# A Helical Binder on a Cupredoxin-like Surface

The target is the EfeO-type cupredoxin-like domain-containing protein from Terrabacteria group.

Target sequence: MEETAENVAFTQTSLTAPAGQGFAIQFANKDSGTQHNIEIKKPDGSDAFKGEIFAGPGERTYSVPPLAAGTYPFVCTVHPTSMMGTLTVK

Starting binder sequence: SAGYRFIRYLADLARDKSPKEARMLIRILMTKKILRDFKAAVKESAGPEAVRKHSKVLDRLERTGKLTEKDLDELLKIAVESDEAAKRAAQ

Predicted complex (target, then binder):
């Protein structure tokens, strides 16, 4: 699946993944000189996954481990007030 | 526009998720910094009248950066109202 950061925003705020299967996020950071990542939180508030923070422009492939069915908020660790979304795992 | 996206996201949670699930997600996402910035997000999205309407809760969140269990439902309600006001202004 793909996600992009541009203008200090995620271009997709709703993502879907299959339960019980690892998946890859192809993350493009288009913000030159600005650090971004994707951090996925569990329903209990702990981290399910925290991607490497890197400055744009560039790309990273994040290998997310299998997740149980549920709803997982995600943010950019650096910009949690402008960059958030919801991952639905089913 | 960051405040607008944030308000839209919370309003969508309130519309799309059960109350229990929306409250859980808000609790996870609403850090101290985000709570202090929530008043500014409401002002950006829906204007100063919306801020005045909810000033008691908005000012307390800005001052303390703390969210009570009662505040979860209030915050979702404020987000939905602010998003609806923003949509009307854009028409």

Every structure and every outcome described here is a computed prediction; none was measured in an assay.

## The start of helix 1

The first round makes the mutation G3L, near the start of the binder's helix 1. Gly3 has no lasting contact with the target. Predicted binding is improved, and Leu3 is carried forward in the current lead. The new side chain does not touch the target either, so direct contact cannot explain the gain. One possible reason is that leucine favors a helix more than the very flexible glycine does, which could steady this end of the binder.

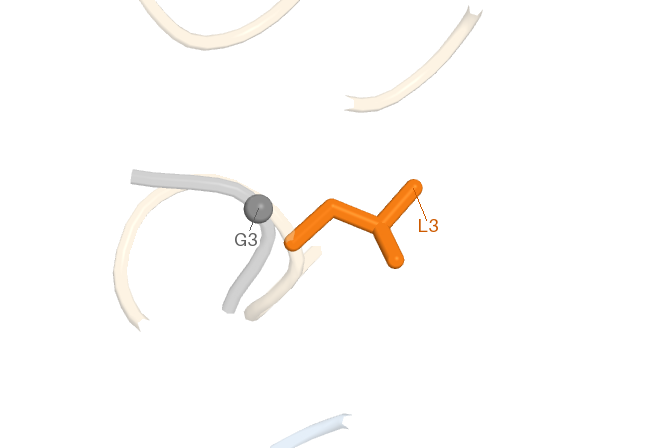
G3L on the binder's helix 1, with the old side chain in gray and the new one in orange; no target residue (blue) is close enough to be drawn. Here and below, any dashes link polar atoms that lie close in one sampled model; the text goes by what most predictions agree on, which may be fewer bonds.

Two positions along, the next round tries R5H. Arg5 of the binder rests against the target's Ala9, in a loop. With histidine there, the design is predicted to bind more weakly, and the current lead keeps Arg5. His5 holds no steady contact with the target. Its shorter side chain may simply reach less well, though the model does not show how much that lost contact matters.

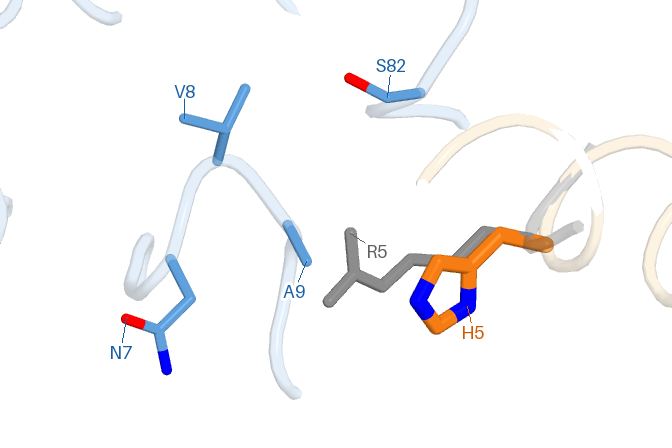
R5H on helix 1, beside the target's Asn7, Val8, Ala9 and Ser82.

## The face of helix 2

The mutation L25Q moves to helix 2, where the binder's Leu25 lies against Thr71 and Pro73 on the target's strands. The modelled interaction gets much weaker, and Leu25 stays. The model no longer places residue 25 reliably against the target. A likely reason is polarity: glutamine brings an amide that wants hydrogen-bonding partners to a spot where leucine offered a purely nonpolar surface.

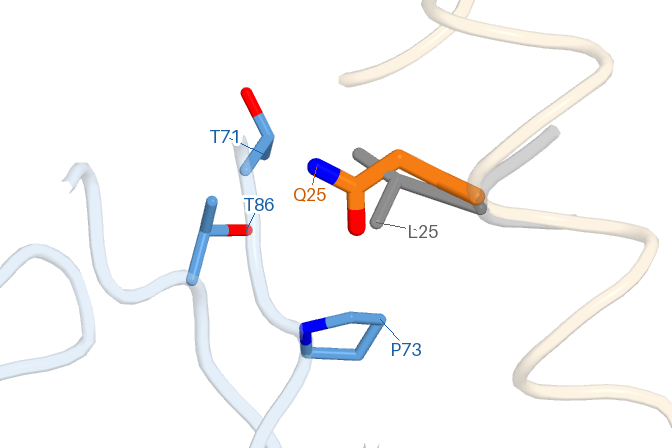
L25Q on helix 2, beside the target's Thr71, Pro73 and Thr86.

The next round combines M24R/E44K/L61T. The binder's Met24 touches the target's Pro43, while Glu44 on helix 3 and Leu61 on helix 4 have no steady target contact. Predicted binding is reduced, and none of the three is kept. Arg24 still touches Pro43 and adds a hydrogen bond to the backbone of Thr71; elsewhere, the binder's Ile34 reaches Pro80 and its Asp37 reaches Thr81. The contacts therefore grow while the prediction worsens, and they do not explain the result. Nor can the loss be assigned to any one of the mutations.

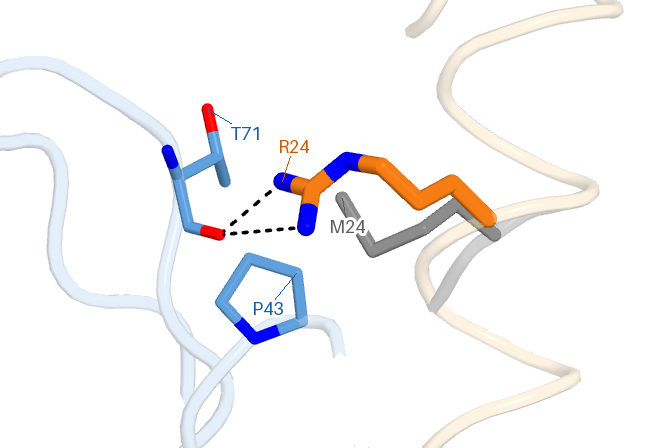
M24R on helix 2, beside the target's Pro43 and Thr71.

## Helix 1, the loop and helix 2 together

Another triple follows, F6L/K17F/L25I. On the binder, Phe6 touches the target's Met84, Lys17 in the loop after helix 1 only grazes Thr86 and Thr88, and Leu25 lies on Thr71 and Pro73. This time the design is predicted to bind more tightly, and all three mutations join the current lead. Leu6 now meets both Thr81 and Met84, Phe17 settles on Thr71 and Thr86, and Ile25 keeps its predecessor's two contacts. The binder's unchanged Leu29 also reaches Met84. Trading a charged side chain for an aromatic one at position 17 may add nonpolar contact, but the gain belongs to the set until its members are tested apart.

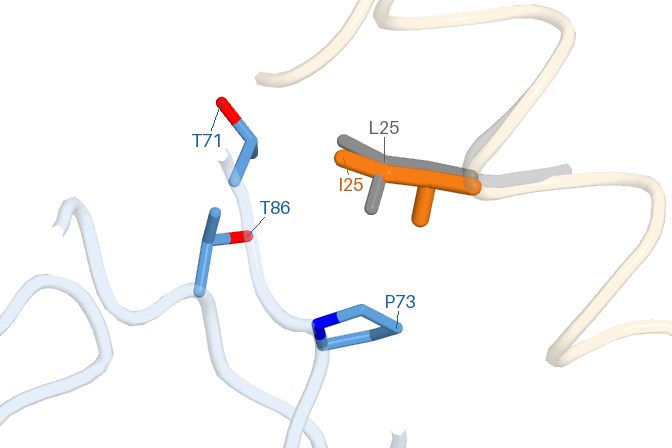
L25I on helix 2, beside the target's Thr71, Pro73 and Thr86.

## Residue 24, between Pro43 and Thr71

M24R now returns by itself. In the current lead, the binder's Met24 touches both Pro43 and Thr71 of the target. Predicted binding is reduced, and methionine stays. Arg24 keeps its contact with Pro43 and forms hydrogen bonds to the backbones of Pro43 and Thr71. These polar contacts evidently do not make up for the change; the cost of drawing a charged group out of water may outweigh them.

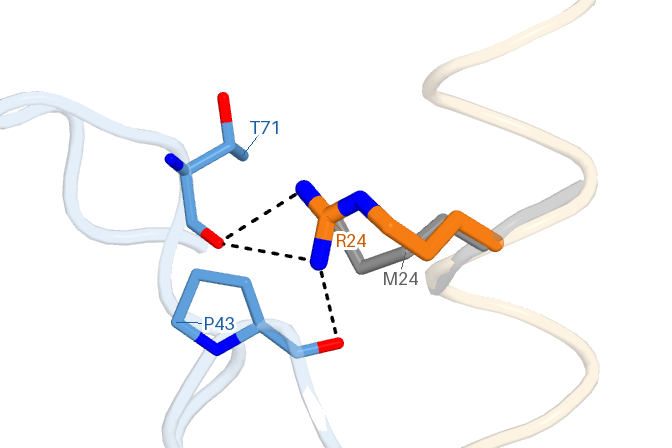
M24R made alone on helix 2, beside the target's Pro43 and Thr71.

M24V then tests a smaller nonpolar side chain against the same two target residues. The modelled interaction gets weaker here too, and the mutation is dropped. Val24 still touches Pro43 but no longer Thr71. Valine is shorter than methionine, so lost reach is the probable reason.

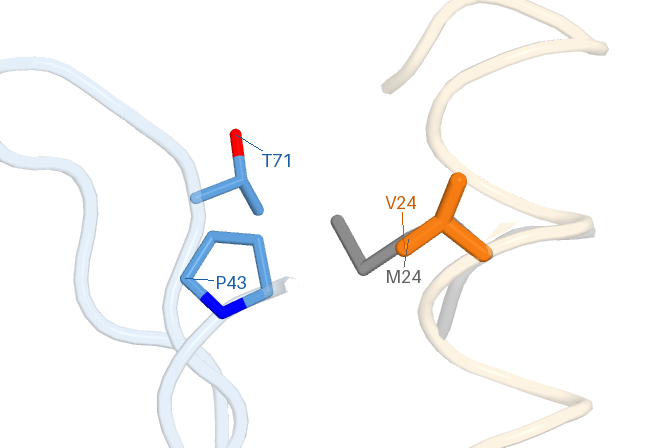
M24V on helix 2, beside the target's Pro43 and Thr71.

## Between helix 1 and helix 2

Back on helix 1, R5E reverses the charge at a position where the binder's Arg5 now touches Ala9 and Ser82 of the target. Predicted binding is essentially unchanged, and the current lead keeps arginine. Glu5 retains the contact with Ser82 but not the one with Ala9, and the neighboring Leu6 loses Thr81. Since reversing the charge makes so little difference, a positive charge does not appear essential here.

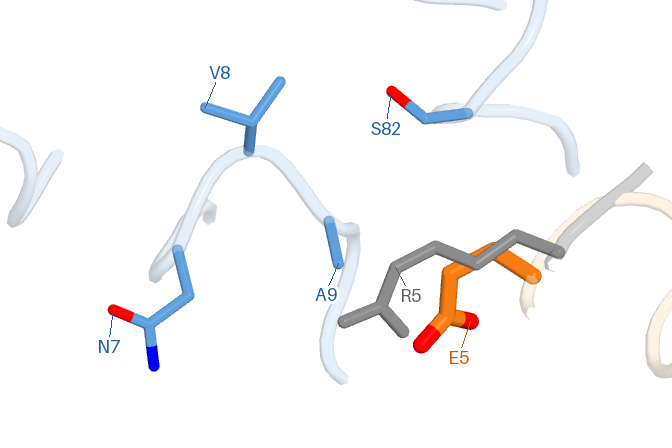
R5E on helix 1, beside the target's Asn7, Val8, Ala9 and Ser82.

The combination R5I/Y9Q/M24Q alters three contact positions of the binder. Arg5 touches Ala9 and Ser82; Tyr9 lies on Met84 and Gly85 and hydrogen-bonds to the backbone of Gly85 and to Thr86; Met24 touches Pro43 and Thr71. The design is predicted to bind far more weakly, and all three are rejected. Ile5 keeps only Ser82, Gln9 keeps Met84 and gains a hydrogen bond to the backbone of Ser82, and Gln24 just brushes Pro43. Contacts also disappear at the binder's Leu6, Phe17 and Glu21. Losing the aromatic ring of Tyr9 may contribute, but the round cannot separate the three effects.

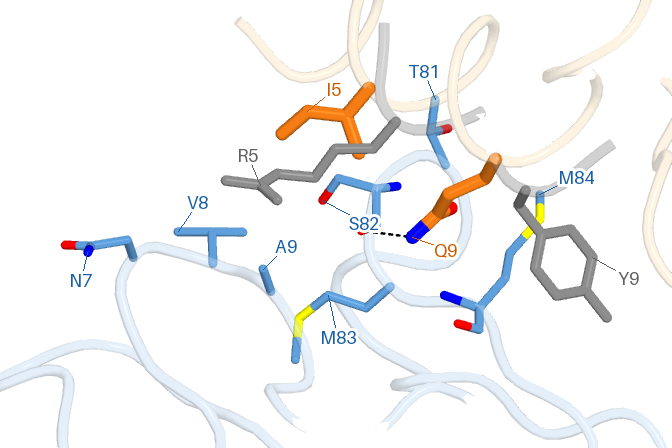
R5I and Y9Q on helix 1, beside the target's Asn7, Val8, Ala9, Thr81, Ser82, Met83 and Met84.

Next comes L6P/Y9E/I28V. The binder's Leu6 touches Thr81 and Met84, Tyr9 has the contacts just described, and Ile28 on helix 2 sits among Lys41, Pro43, Gly45 and Pro73 of the target. Predicted binding falls steeply, and the current lead is unchanged. None of the three new residues can be placed with confidence. Proline tends to disrupt helices, which makes L6P a plausible contributor, though the shares of the other two remain unknown.

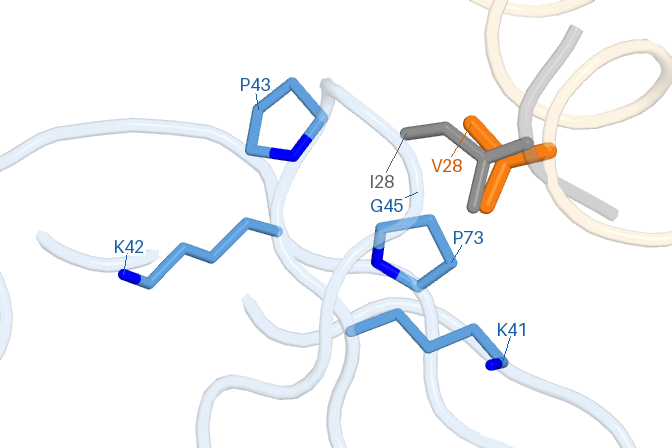
I28V on helix 2, beside the target's Lys41, Lys42, Pro43, Gly45 and Pro73.

In M24I, the binder's Met24, still touching Pro43 and Thr71, gives way to another nonpolar residue. The result is weaker predicted binding, so methionine remains. Ile24 touches Pro43 alone. As with valine, a branched side chain of shorter reach seems a poorer match than the long, flexible methionine.

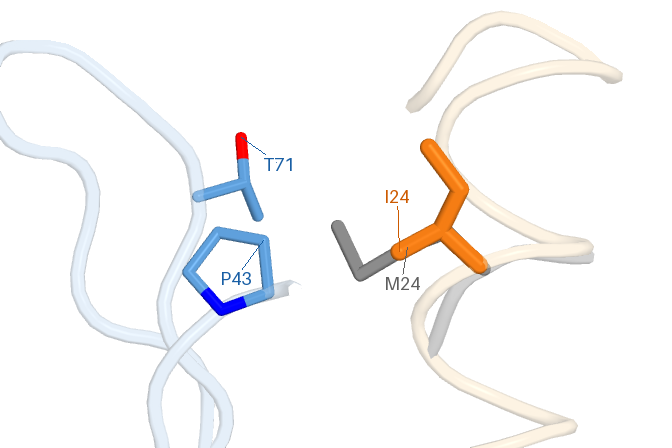
M24I on helix 2, beside the target's Pro43 and Thr71.

M24S goes further, replacing the same side chain with a very small polar one. Predicted binding drops sharply, and the mutation is not kept. Ser24 hardly reaches Pro43 and misses Thr71, while the binder's Leu6 also loses Thr81. Serine is both too short and too polar to replace the nonpolar contact, which probably accounts for much of the loss.

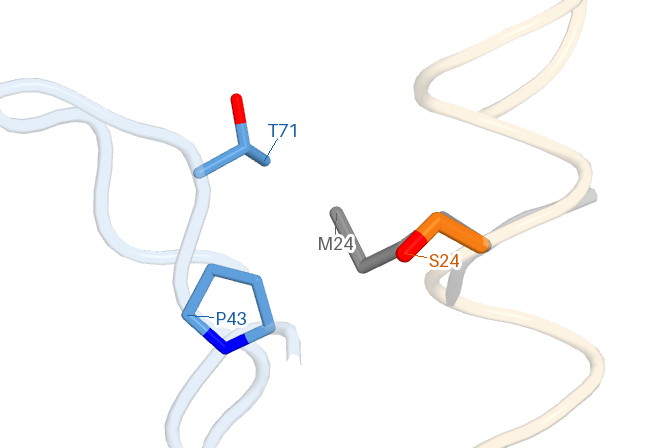
M24S on helix 2, beside the target's Pro43 and Thr71.

## Helix 3, away from the target

A40K changes a residue on the binder's helix 3 that has no steady contact with the target. The modelled interaction gets stronger, and Lys40 enters the current lead. The lysine makes no steady target contact either, so the contacts leave this improvement unexplained.

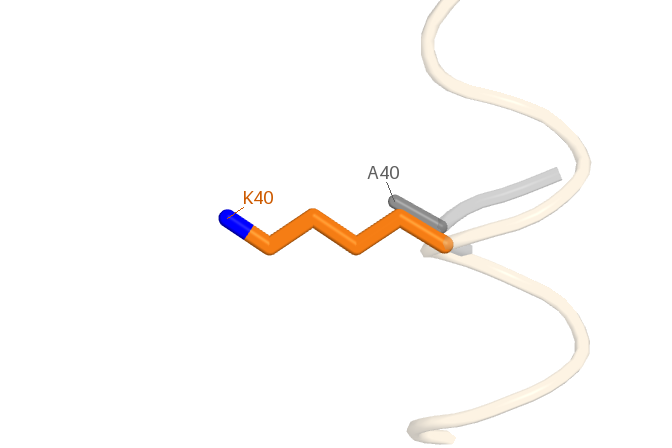
A40K on helix 3, where no target residue is close enough to be drawn.

## Helix 2 and helix 1 in the updated binder

With Lys40 in place, M24R is tried once more against Met24's contacts with the target's Pro43 and Thr71. Predicted binding is again reduced, and Met24 is retained. Arg24 touches Pro43 and hydrogen-bonds to its backbone, but Thr71 is lost. On helix 1, the binder's Ala2 lets go of Ser82 and Leu6 of Thr81. The same inference holds: a charged group does not replace methionine's nonpolar contact.

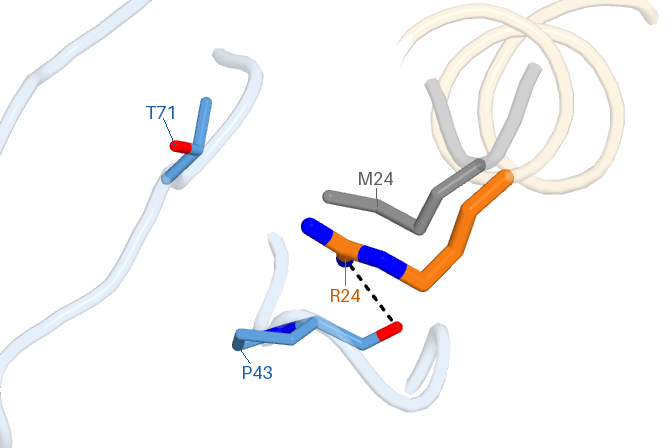
M24R in the binder carrying Lys40, beside the target's Pro43 and Thr71.

I25L reverses one member of the earlier triple. In the current lead, the binder's Ile25 touches the target's Pro73. Going back to leucine gives weaker predicted binding, so isoleucine stays. Leu25 touches both Thr71 and Pro73, which means the contacts do not account for the loss. The round does isolate a preference for isoleucine over leucine at this position in this version of the binder.

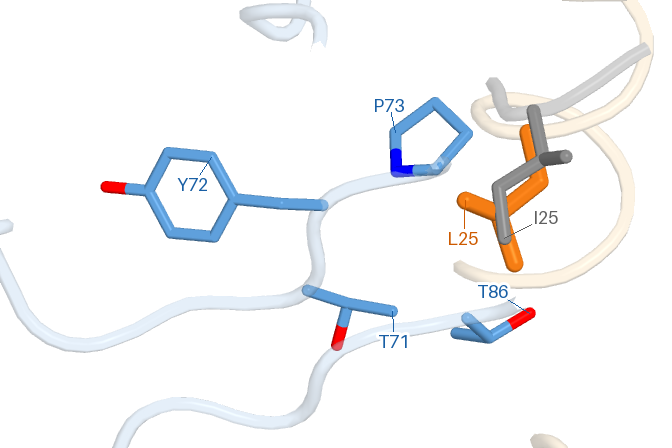
I25L on helix 2, beside the target's Thr71, Tyr72, Pro73 and Thr86.

The next mutations are R5H/I28F/L29V. Before them, the binder's Arg5 touches Ala9, Ile28 sits among Lys41, Pro43, Gly45 and Pro73, and Leu29 touches Pro73 and Met84. The design is predicted to bind much more weakly, and nothing is carried forward. The model gives no trustworthy placement for any of the three new side chains. Phenylalanine is bulkier than isoleucine and valine is smaller than leucine, so a poorer fit on helix 2 is possible, but R5H shares in the result.

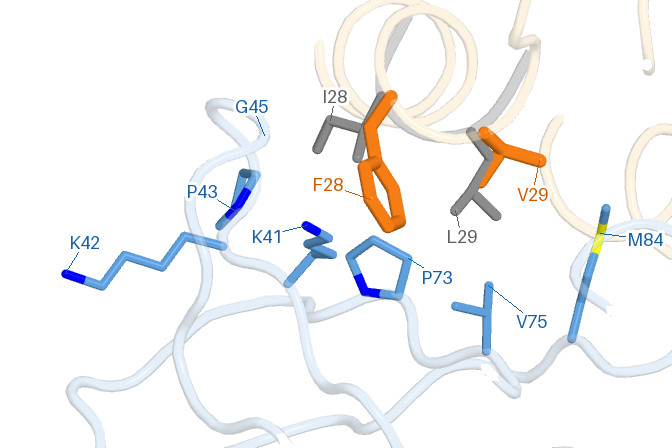
I28F and L29V on helix 2, beside the target's Lys41, Lys42, Pro43, Gly45, Pro73, Val75 and Met84.

R5Q puts a neutral polar residue where the binder's Arg5 touches the target's Ala9. Predicted binding stays about level, and the current lead keeps arginine. Gln5 makes only glancing contact with Asn7, Val8, Ala9 and Ser82. Direct contact at this position therefore seems to carry little weight, and it cannot be the whole explanation for the weaker histidine variant.

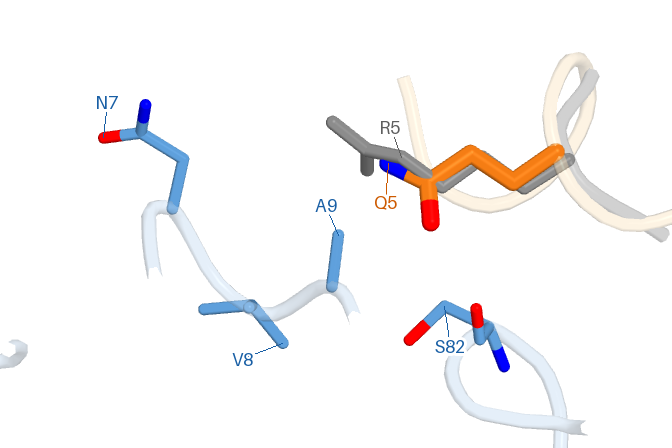
R5Q on helix 1, beside the target's Asn7, Val8, Ala9 and Ser82.

L6S tests the neighboring position alone, where the binder's Leu6 touches Thr81 and Met84. Predicted binding is strongly reduced, and leucine remains. Ser6 still meets Thr81 but loses Met84, and the binder's Ala2 comes away from Ser82. A small polar side chain probably cannot supply the nonpolar contact that leucine gives Met84.

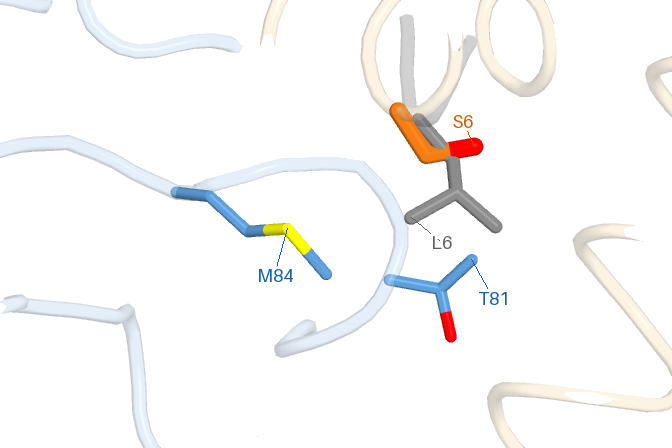
L6S on helix 1, beside the target's Thr81 and Met84.

## Helix 4, behind the interface

L61T, seen earlier within a triple, is now made alone on the binder's helix 4. Leu61 has no steady contact with the target. The design is predicted to bind more tightly, and Thr61 is carried forward. Thr61 does not touch the target either. Elsewhere, however, the binder's Ile34 gains Pro80 and Met84, and Asp37 gains a hydrogen bond to Thr81. A small shift in how the helices sit might link these changes, but the contacts alone cannot establish it.

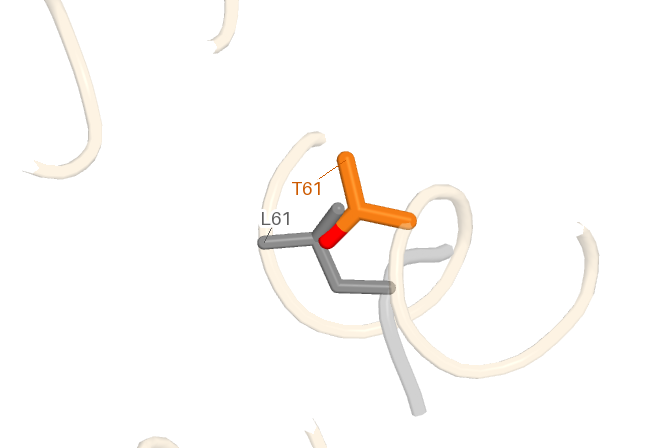
L61T on helix 4, with the old binder laid onto the new pose; no target residue is close enough to be drawn.

## The assembled interface

The best design overall is this last one, carrying G3L/F6L/K17F/L25I/A40K/L61T. It is predicted to bind far more tightly than the starting design, and the model is confident in its interface.

Final binder sequence: SALYRLIRYLADLARDFSPKEARMIIRILMTKKILRDFKKAVKESAGPEAVRKHSKVLDRTERTGKLTEKDLDELLKIAVESDEAAKRAAQ

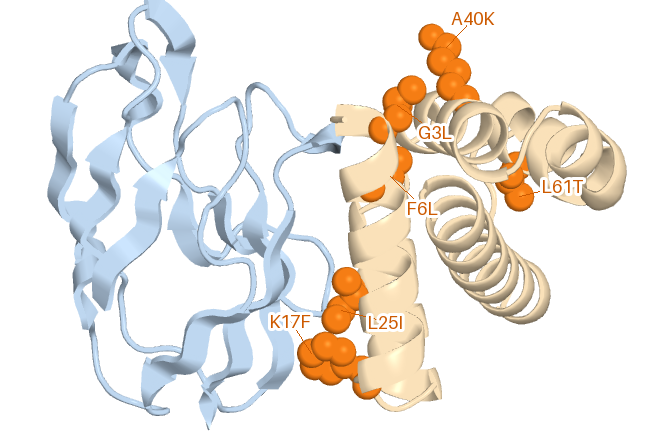
The whole final complex, with the target in pale blue, the binder in pale orange and the side chains that differ from the start as orange spheres.

## What this target wants from a binder

The predictions favor a mostly nonpolar binder face against the target's Pro43, Pro73, Pro80 and Met84, with the threonines among them also in contact. Position 24 gives the clearest lesson: methionine outperforms arginine, valine, isoleucine and serine, each tested alone, so length and flexibility without charge appear to suit Pro43 and Thr71. Position 25 favors isoleucine, with leucine weaker and glutamine a poor choice. Position 6 calls for a nonpolar side chain such as leucine; serine is costly.

Other preferences are less certain. Phe17 arrived with two other mutations, while Tyr9, Ile28 and Leu29 were changed only in combinations that failed badly in the predictions. Keeping them is the cautious choice. Glu21, Ile34 and Asp37 also contact the target but were never varied. Position 5 is more permissive, accepting arginine, glutamate or glutamine about equally, though histidine is weaker.

What the predictions advise against is a small or polar side chain at positions 6 and 25, and a short or charged one at position 24. They also favor looking beyond the contact surface: Leu3, Lys40 and Thr61 each improve predicted binding without touching the target.